# Shaping a minibinder for a Pseudonocardia helix-two turn-helix protein

Our starting design is a 72-residue minibinder with three helices. Its first helix lies along a helix of the target, while the other two reach neighbouring loops. The target is an integration host factor-like helix-two turn-helix domain-containing protein from an unclassified Pseudonocardia, possibly just one domain of it.

Target sequence: MALPHLAANERAAALDKALAARRERAAVKARLRRSETSVEDVLNQAQTNDALQQIKVVELLLALPNFGNHRATALMQRLRIAPNRRIRGLGRRQREALRIEYPRP

Starting binder: MSPADELALDVHWDSLKIFKEKVREGMGAEVREPLRMFIEHIRRKIRASGPEMAEDLRAVLREAEELLREIE

Predicted structure:
């Protein structure tokens, strides 16, 4: 991983945080698949968690049990959410719509 | 995007966070040139990336440029 503008310890710290963030996102998606958390809970947690801000909205929806590509695509189109949008890029209205529009577990 | 691209994106955001911390600590003068180098690096990555990665990198770039304006 190329970080030519930071000291060696800072580069190592940035890499460690990035790896931890990837593990955290995988764990959250697994909890969604097992119905141990909800889209609303994830969106709320992301407000104070940069790792979760990076989750793609489509991946969030597809992690839900019995929520396939057709439902995810239709919902995102209706809410005007771009296909590769991450939680970080959601507007206030889009976040609220997702909180109340997500399918039951 | 590949797993390597996703990791690289995360590292870019964490790097920017480190720059922000240094500026908040009063080290703006010390980070000015490293931040310019980082910005140029991100610009090169945008040009070499597919549309999805480029979109993500533009978000990083915008915040980095805002930070540079703060210390110039």
């Amino acid at each position: 991983m190329a970080l030519p503008h930071l000291a060696a310890n800072e580069r190592a710290a940035a890499l460690d945080k990035a790896l931890a963030a990837r593990r955290e996102r995988a764990a959250v998606k697994a909890r969604l698949r097992r119905s141990e958390t909800s889209v609303e809970d994830v969106l709320n947690q992301a407000q104070t968690n940069d790792a979760l801000q990076q989750i793609k909205v489509v991946e969030l929806l597809l992690a839900l049990p019995n929520f396939g590509n057709h439902r995810a695509t239709a919902l995102m189109q209706r809410l005007r959410i771009a296909p590769n949008r991450r939680i970080r890029g959601l507007g206030r209205r889009q976040r609220e719509a997702l909180r109340i529009e997500y399918p039951r577990p | 995007m590949s797993p390597a691209d996703e990791l690289a994106l995360d590292v870019h955001w964490d790097s920017l966070k480190i720059f922000k911390e240094k500026v908040r600590e009063g080290m703006g003068a010390e980070v000015r040139e490293p931040l310019r180098m980082f910005i140029e690096h991100i610009r090169r990555k945008i040009r070499a990336s597919g549309p999805e990665m480029a979109e993500d990198l533009r978000a990083v770039l915008r915040e980095a440029e805002e930070l540079l304006r703060e210390i110039e």

Every structure and outcome here is computed, and no binding has been measured. Each design is compared with its parent, the best design up to that point.

## 1. Will the target be bound less tightly after E6Q/V11W?

Yes, far less tightly, the prediction says. In the parent, Glu6 forms a salt bridge with target Arg86, and Val11 nestles against target Leu3 and Leu15. Glutamine gives up the charge and tryptophan may be too bulky. The variant finds no reliable pose.

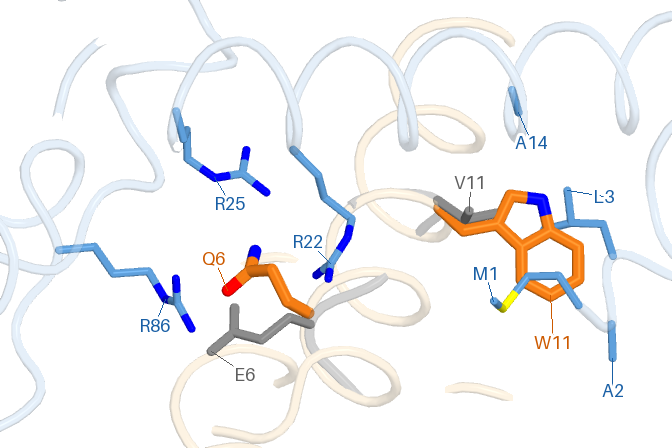
E6Q/V11W laid onto the parent's pose near target Leu3 and Arg86, with old side chains gray, new ones orange and target residues blue. These views use one predicted model apiece and draw its polar contacts as dashes; the text counts only contacts that most of the models share.

## 2. Any binding penalty from L9R/F38P?

Yes, a large predicted penalty. Binder Leu9 only grazes target Gln54 and Arg86, and Phe38 has no consistent target contact, so lost contacts hardly explain the uncertain docking. Proline may disrupt the second helix, or arginine may repel Arg86.

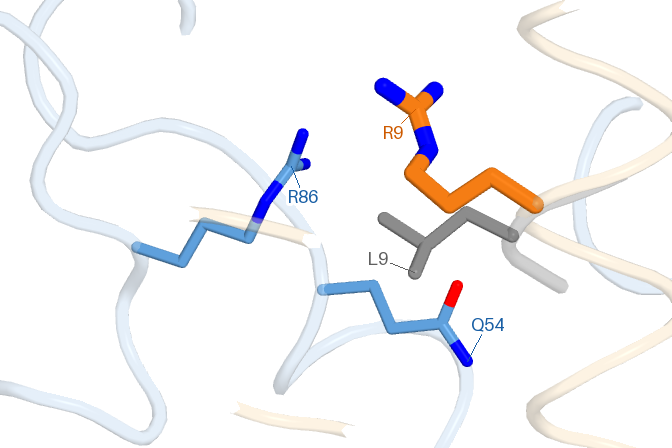
L9R beside target Gln54 and Arg86.

## 3. Is D10E/H41N an upgrade or a downgrade for binding?

A predicted downgrade, with no trustworthy pose. Binder Asp10 rests on target Ala18 and pairs with Arg25, while binder His41 just brushes target Ala2. Glutamate keeps the charge but may overreach, though the asparagine could also be responsible.

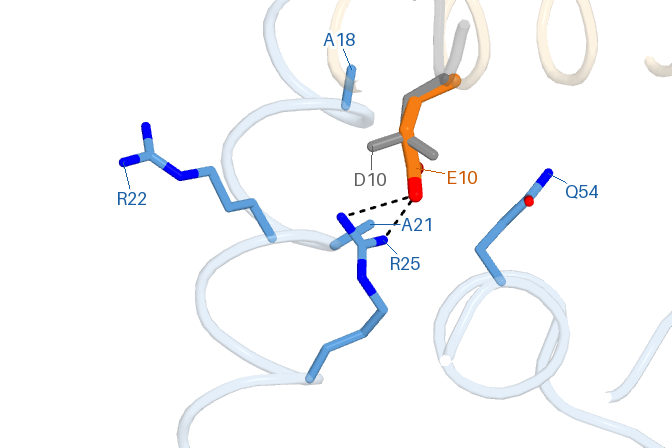
D10E among target Ala18, Arg22 and Arg25.

## 4. Does K22F/E55K outperform the parent at binding?

No, it is expected to underperform badly. Phenylalanine cannot replace binder Lys22's salt bridge to target Glu10. Binder Glu55 hardly meets target Asn84, but lysine there adds positive charge near an arginine-rich loop. Either could explain why the complex no longer settles.

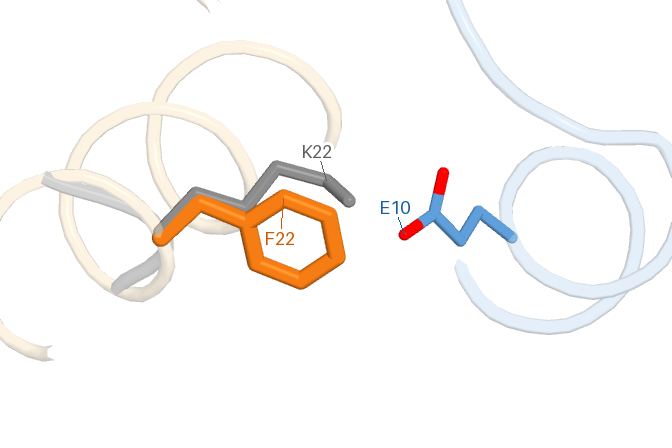
K22F laid onto the parent's pose, facing target Glu10.

## 5. Say we engineer in L7A/E52D: gain, loss or no real change?

A loss in predicted binding, and the pose becomes uncertain. Binder Leu7 covers target Leu15, Ala18, Leu19 and Arg22, a surface alanine is probably too small to fill. Binder Glu52, which pairs with target Lys56 and touches Asn84, is shortened too.

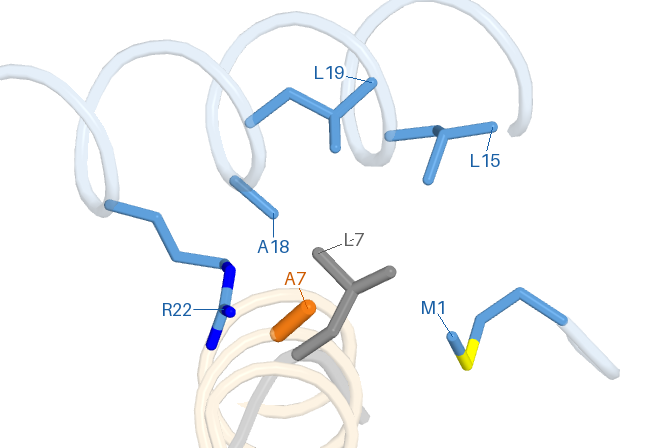
L7A laid onto the parent's pose beside target Leu15, Ala18, Leu19 and Arg22.

## 6. Does D10N/E52Y loosen the hold on the target?

Yes, greatly, in the model. Both changes remove a binder acid from a salt bridge, Asp10's with target Arg25 and Glu52's with target Lys56. No convincing pose remains, and this design cannot separate their effects.

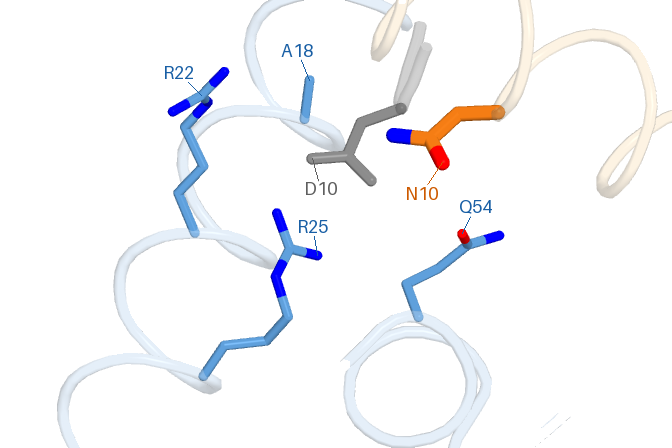
D10N near target Ala18, Arg22 and Arg25.

## 7. Is there a binding penalty for D10Y/W13D?

Yes, a heavy computed one, with docking left unresolved. Tyrosine puts an uncharged ring where binder Asp10 meets target Arg25. Aspartate might attract target Arg88, but it lacks the broad face that binder Trp13 lays against that arginine.

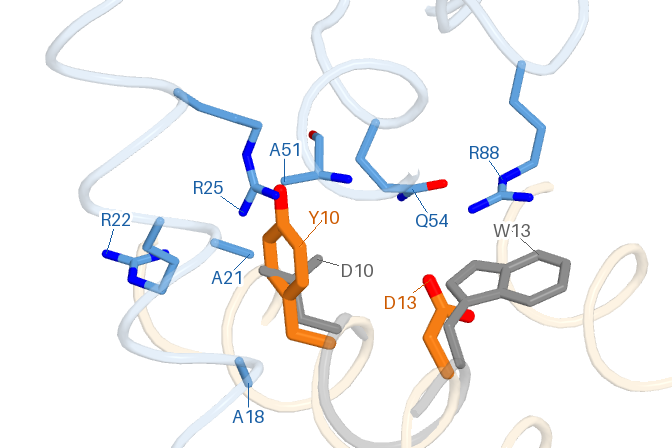
D10Y/W13D laid onto the parent's pose near target Arg25, Gln54 and Arg88.

## 8. Upgrade or downgrade: how does L7R/F19L bind?

A steep predicted downgrade, with no dependable pose. Arginine replaces binder Leu7 on a largely hydrophobic patch beside target Arg22, probably a poor home for positive charge. Leucine also shrinks binder Phe19, which leans on target Leu6.

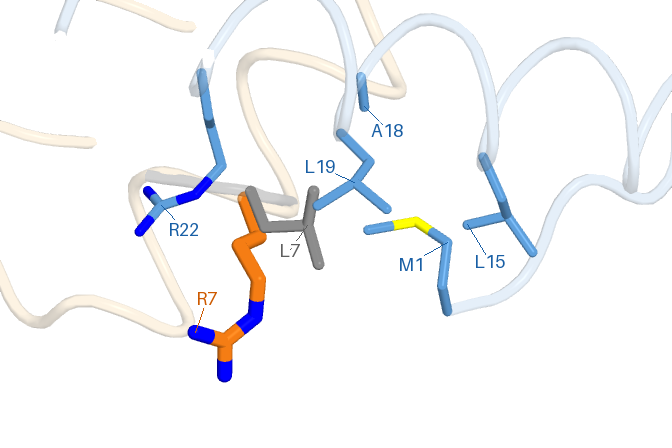
L7R against target Leu15, Ala18, Leu19 and Arg22.

## 9. Will P3E/H41F outperform the parent?

Yes, it is predicted to, and it becomes the new parent. Where binder His41 skims target Ala2, Phe41 packs against Ala2, Pro4 and His5. Binder Phe19 gains contact with His5 as Pro34 loosens from it. Glu3, like the proline before it, only grazes target Arg22. The ring's extra packing is the likelier cause, though neither change is tested alone.

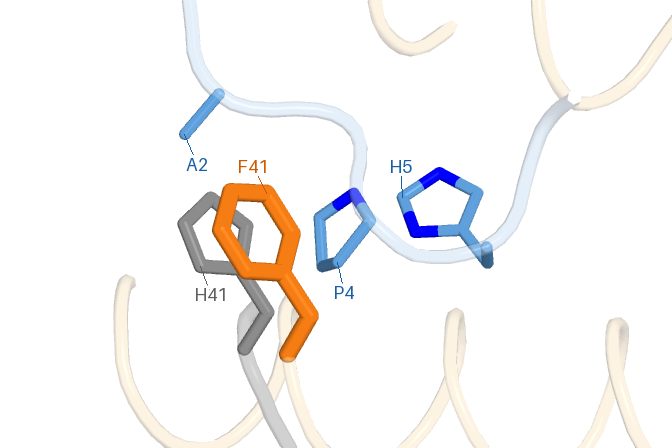
H41F beside target Ala2, Pro4 and His5.

## 10. What would V11Y/I18W bring: gain, loss or no real change?

A large loss in modelled binding. Binder Val11 now sits among target Met1, Leu3, Leu15 and Ala18, and binder Ile18 touches target Leu6 and Glu10. Big rings may crowd these sites, and the variant has no clear pose.

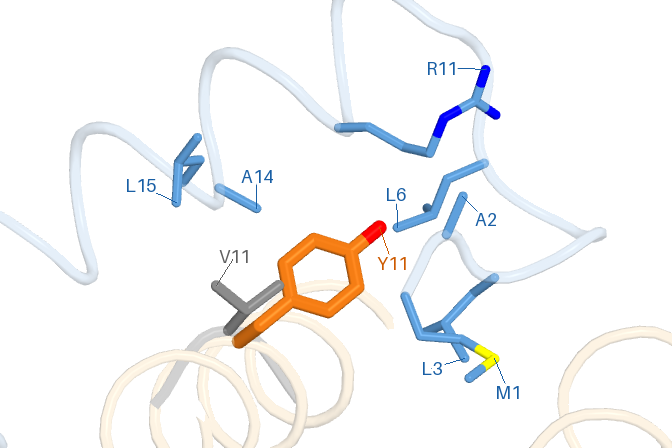
V11Y among target Met1, Leu3 and Leu15.

## 11. Will the target be held less tightly with E6Y/F38H?

Yes, much less tightly by prediction, and the placement turns unreliable. Tyrosine removes the charge that pairs binder Glu6 with target Arg86. Histidine makes position 38 more polar, where this parent's phenylalanine packs against target His5. Either may contribute.

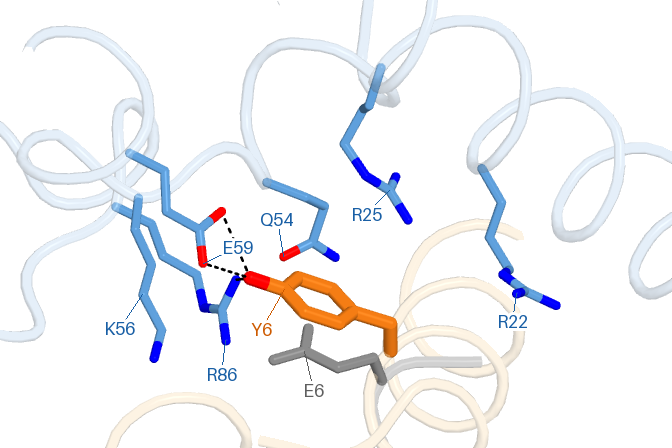
E6Y near target Lys56 and Arg86.

## 12. Any penalty from D10N alone?

Yes, a severe predicted penalty. Asparagine is about the size of binder Asp10 but cannot form its salt bridge with target Arg25. This single change leaves no credible pose, which suggests the charge itself matters.

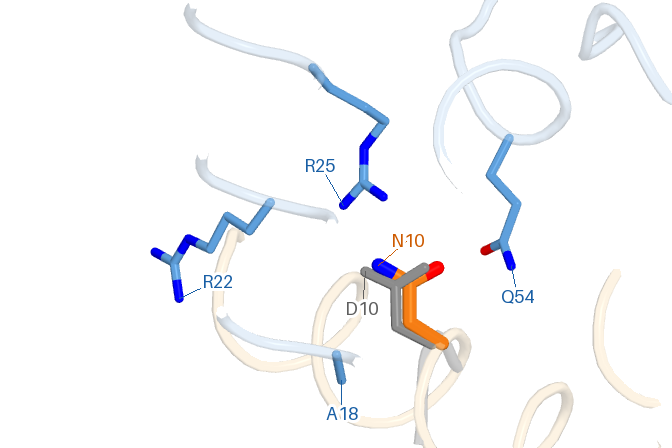
D10N beside target Ala18, Arg22 and Arg25.

## 13. For binding, is D14N/P34N an upgrade or a downgrade?

A predicted upgrade, and both changes are carried forward. Binder Asp14 touches target Ala14 and Lys17 and hydrogen-bonds to the backbone of Ala18. Asn14 instead touches target Ala14 and bonds to its backbone. Position 34 only brushes target His5 either way, and binder Leu7 loses target Met1. These contacts do not clearly explain the gain.

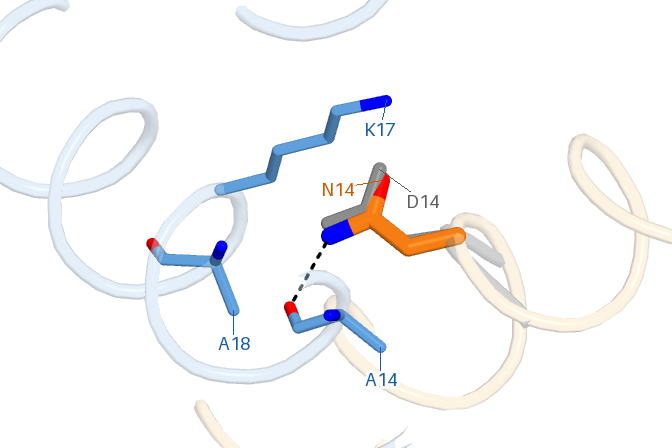
D14N alongside target Ala14, Lys17 and Ala18.

## 14. Does E52D outperform the parent?

No, they are predicted to perform alike, so Glu52 stays. The shorter aspartate loses the salt bridge to target Lys56 but adds a hydrogen bond to target Asn84, apparently an even trade. That casts suspicion on L7A in design 5, although the parent has since changed.

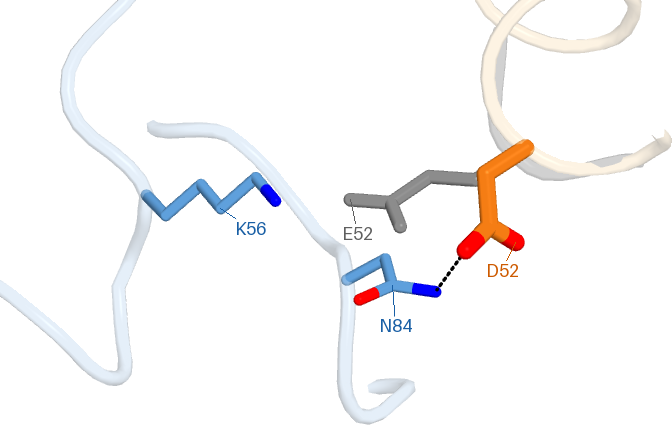
E52D near target Lys56 and Asn84.

## 15. Say we make N14A: gain, loss or no real change?

A gain in predicted binding, giving a new parent. Alanine gives up the hydrogen bond but packs against target Ala14 and Lys17. Binder Ile18 now reaches both, and Asp10 adds a salt bridge to target Arg22. Binder Leu7 loses target Ala18 and Leu19, and Val11 loses target Ala14. A small, helix-friendly side chain may let the helices settle together better.

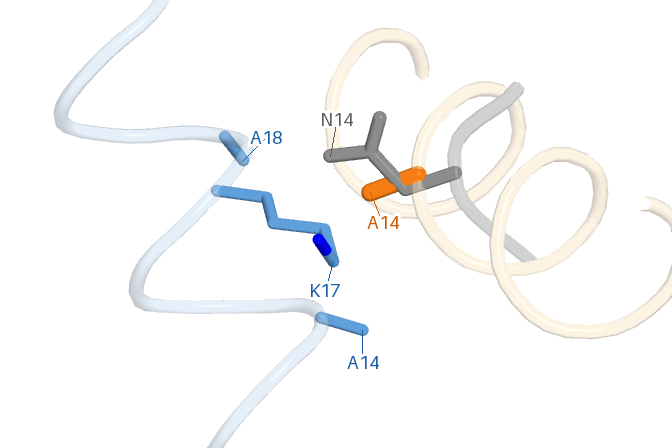
N14A facing target Ala14, Lys17 and Ala18.

## 16. Will D10E/A14E weaken binding?

Yes, it is expected to. Binder Glu10 keeps target Arg25 and reaches Ala21 but loses the bridge to Arg22. Glu14 touches the same residues as alanine without pairing with target Lys17. Binder Leu7 regains some packing, but Glu3 loses its own bridge to Arg22 and Trp13 leaves target Gln54. The longer side chains may nudge the helix out of place.

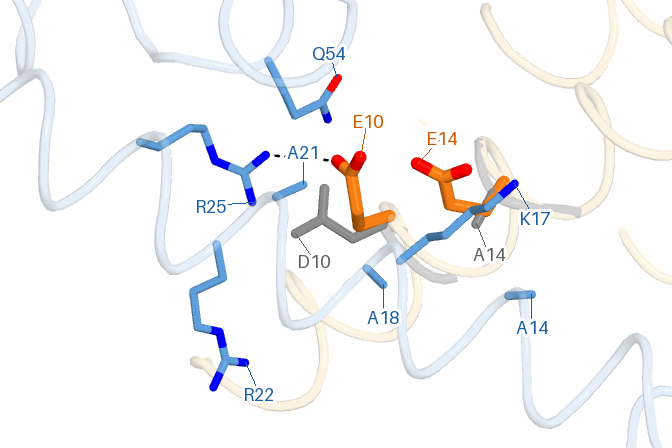
D10E/A14E near target Ala14, Lys17, Arg22 and Arg25.

## 17. Any binding penalty from A14P?

Yes, a large computed penalty. Proline still touches target Ala14 and Lys17, but binder Ile18 slips from them toward target Glu10, and binder Glu21 loses its salt bridge to Lys17. Lacking a backbone NH, proline probably distorts the first helix.

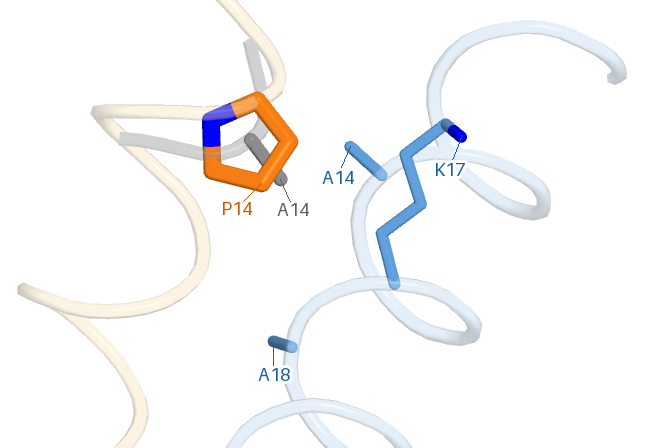
A14P opposite target Ala14, Lys17 and Ala18.

## 18. Is E55W an upgrade or a downgrade?

Neither: the prediction is a sideways move, and the parent stays. Binder Glu55 only skims target Arg85, and tryptophan finds no lasting contact, so the position seems peripheral. Binder Leu7 also loses target Leu15, with little apparent cost.

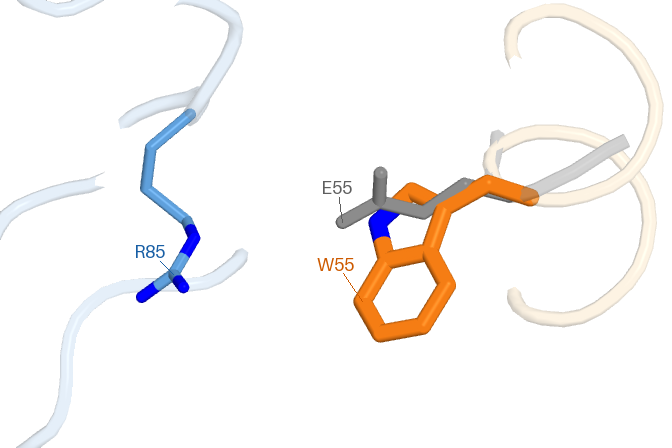
E55W near target Arg85.

## What this target wants

The best overall is design 15, which carries P3E/D14A/P34N/H41F relative to the start. It is predicted to bind far better, with a confidently modelled interface.

Final binder: MSEADELALDVHWASLKIFKEKVREGMGAEVRENLRMFIEFIRRKIRASGPEMAEDLRAVLREAEELLREIE

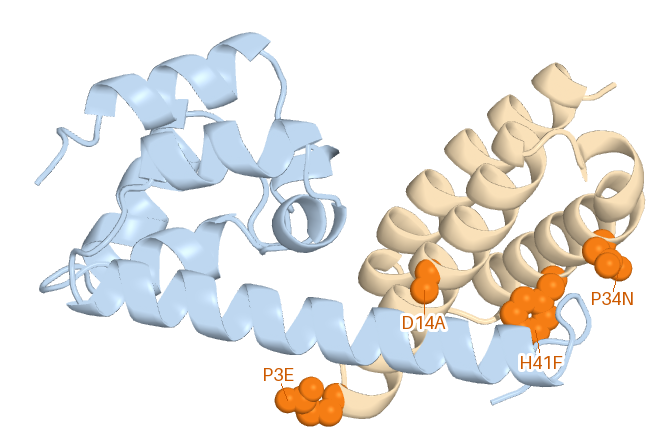
The final complex, with the target pale blue, the binder pale orange and side chains that differ from the start as orange spheres.

The predictions favor binder acids facing the target's basic residues. The clearest case is Asp10, which pairs with target Arg22 and Arg25. Binder Glu3 also meets Arg22, Glu6 and Asp56 meet Arg86, and Glu63 meets Arg88. Position 52, near target Lys56 and Asn84, accepts either acid. Further along the first helix, binder Glu21 and Lys22 pair with target Lys17 and Glu10.

They also favor well-fitted nonpolar side chains: a small alanine at binder position 14, with Leu7, Val11 and Ile18 along the target helix and Trp13 against target Gln54 and Arg88. Binder Phe19, Met37, Phe38 and Phe41 gather around target His5 and its neighbours.

The firmest things to avoid are neutralizing Asp10 and putting proline at 14. Big rings at 11 or 18, replacing Leu7, and removing the charge at 6 or 22 also fare poorly in the predictions, though only as parts of paired changes.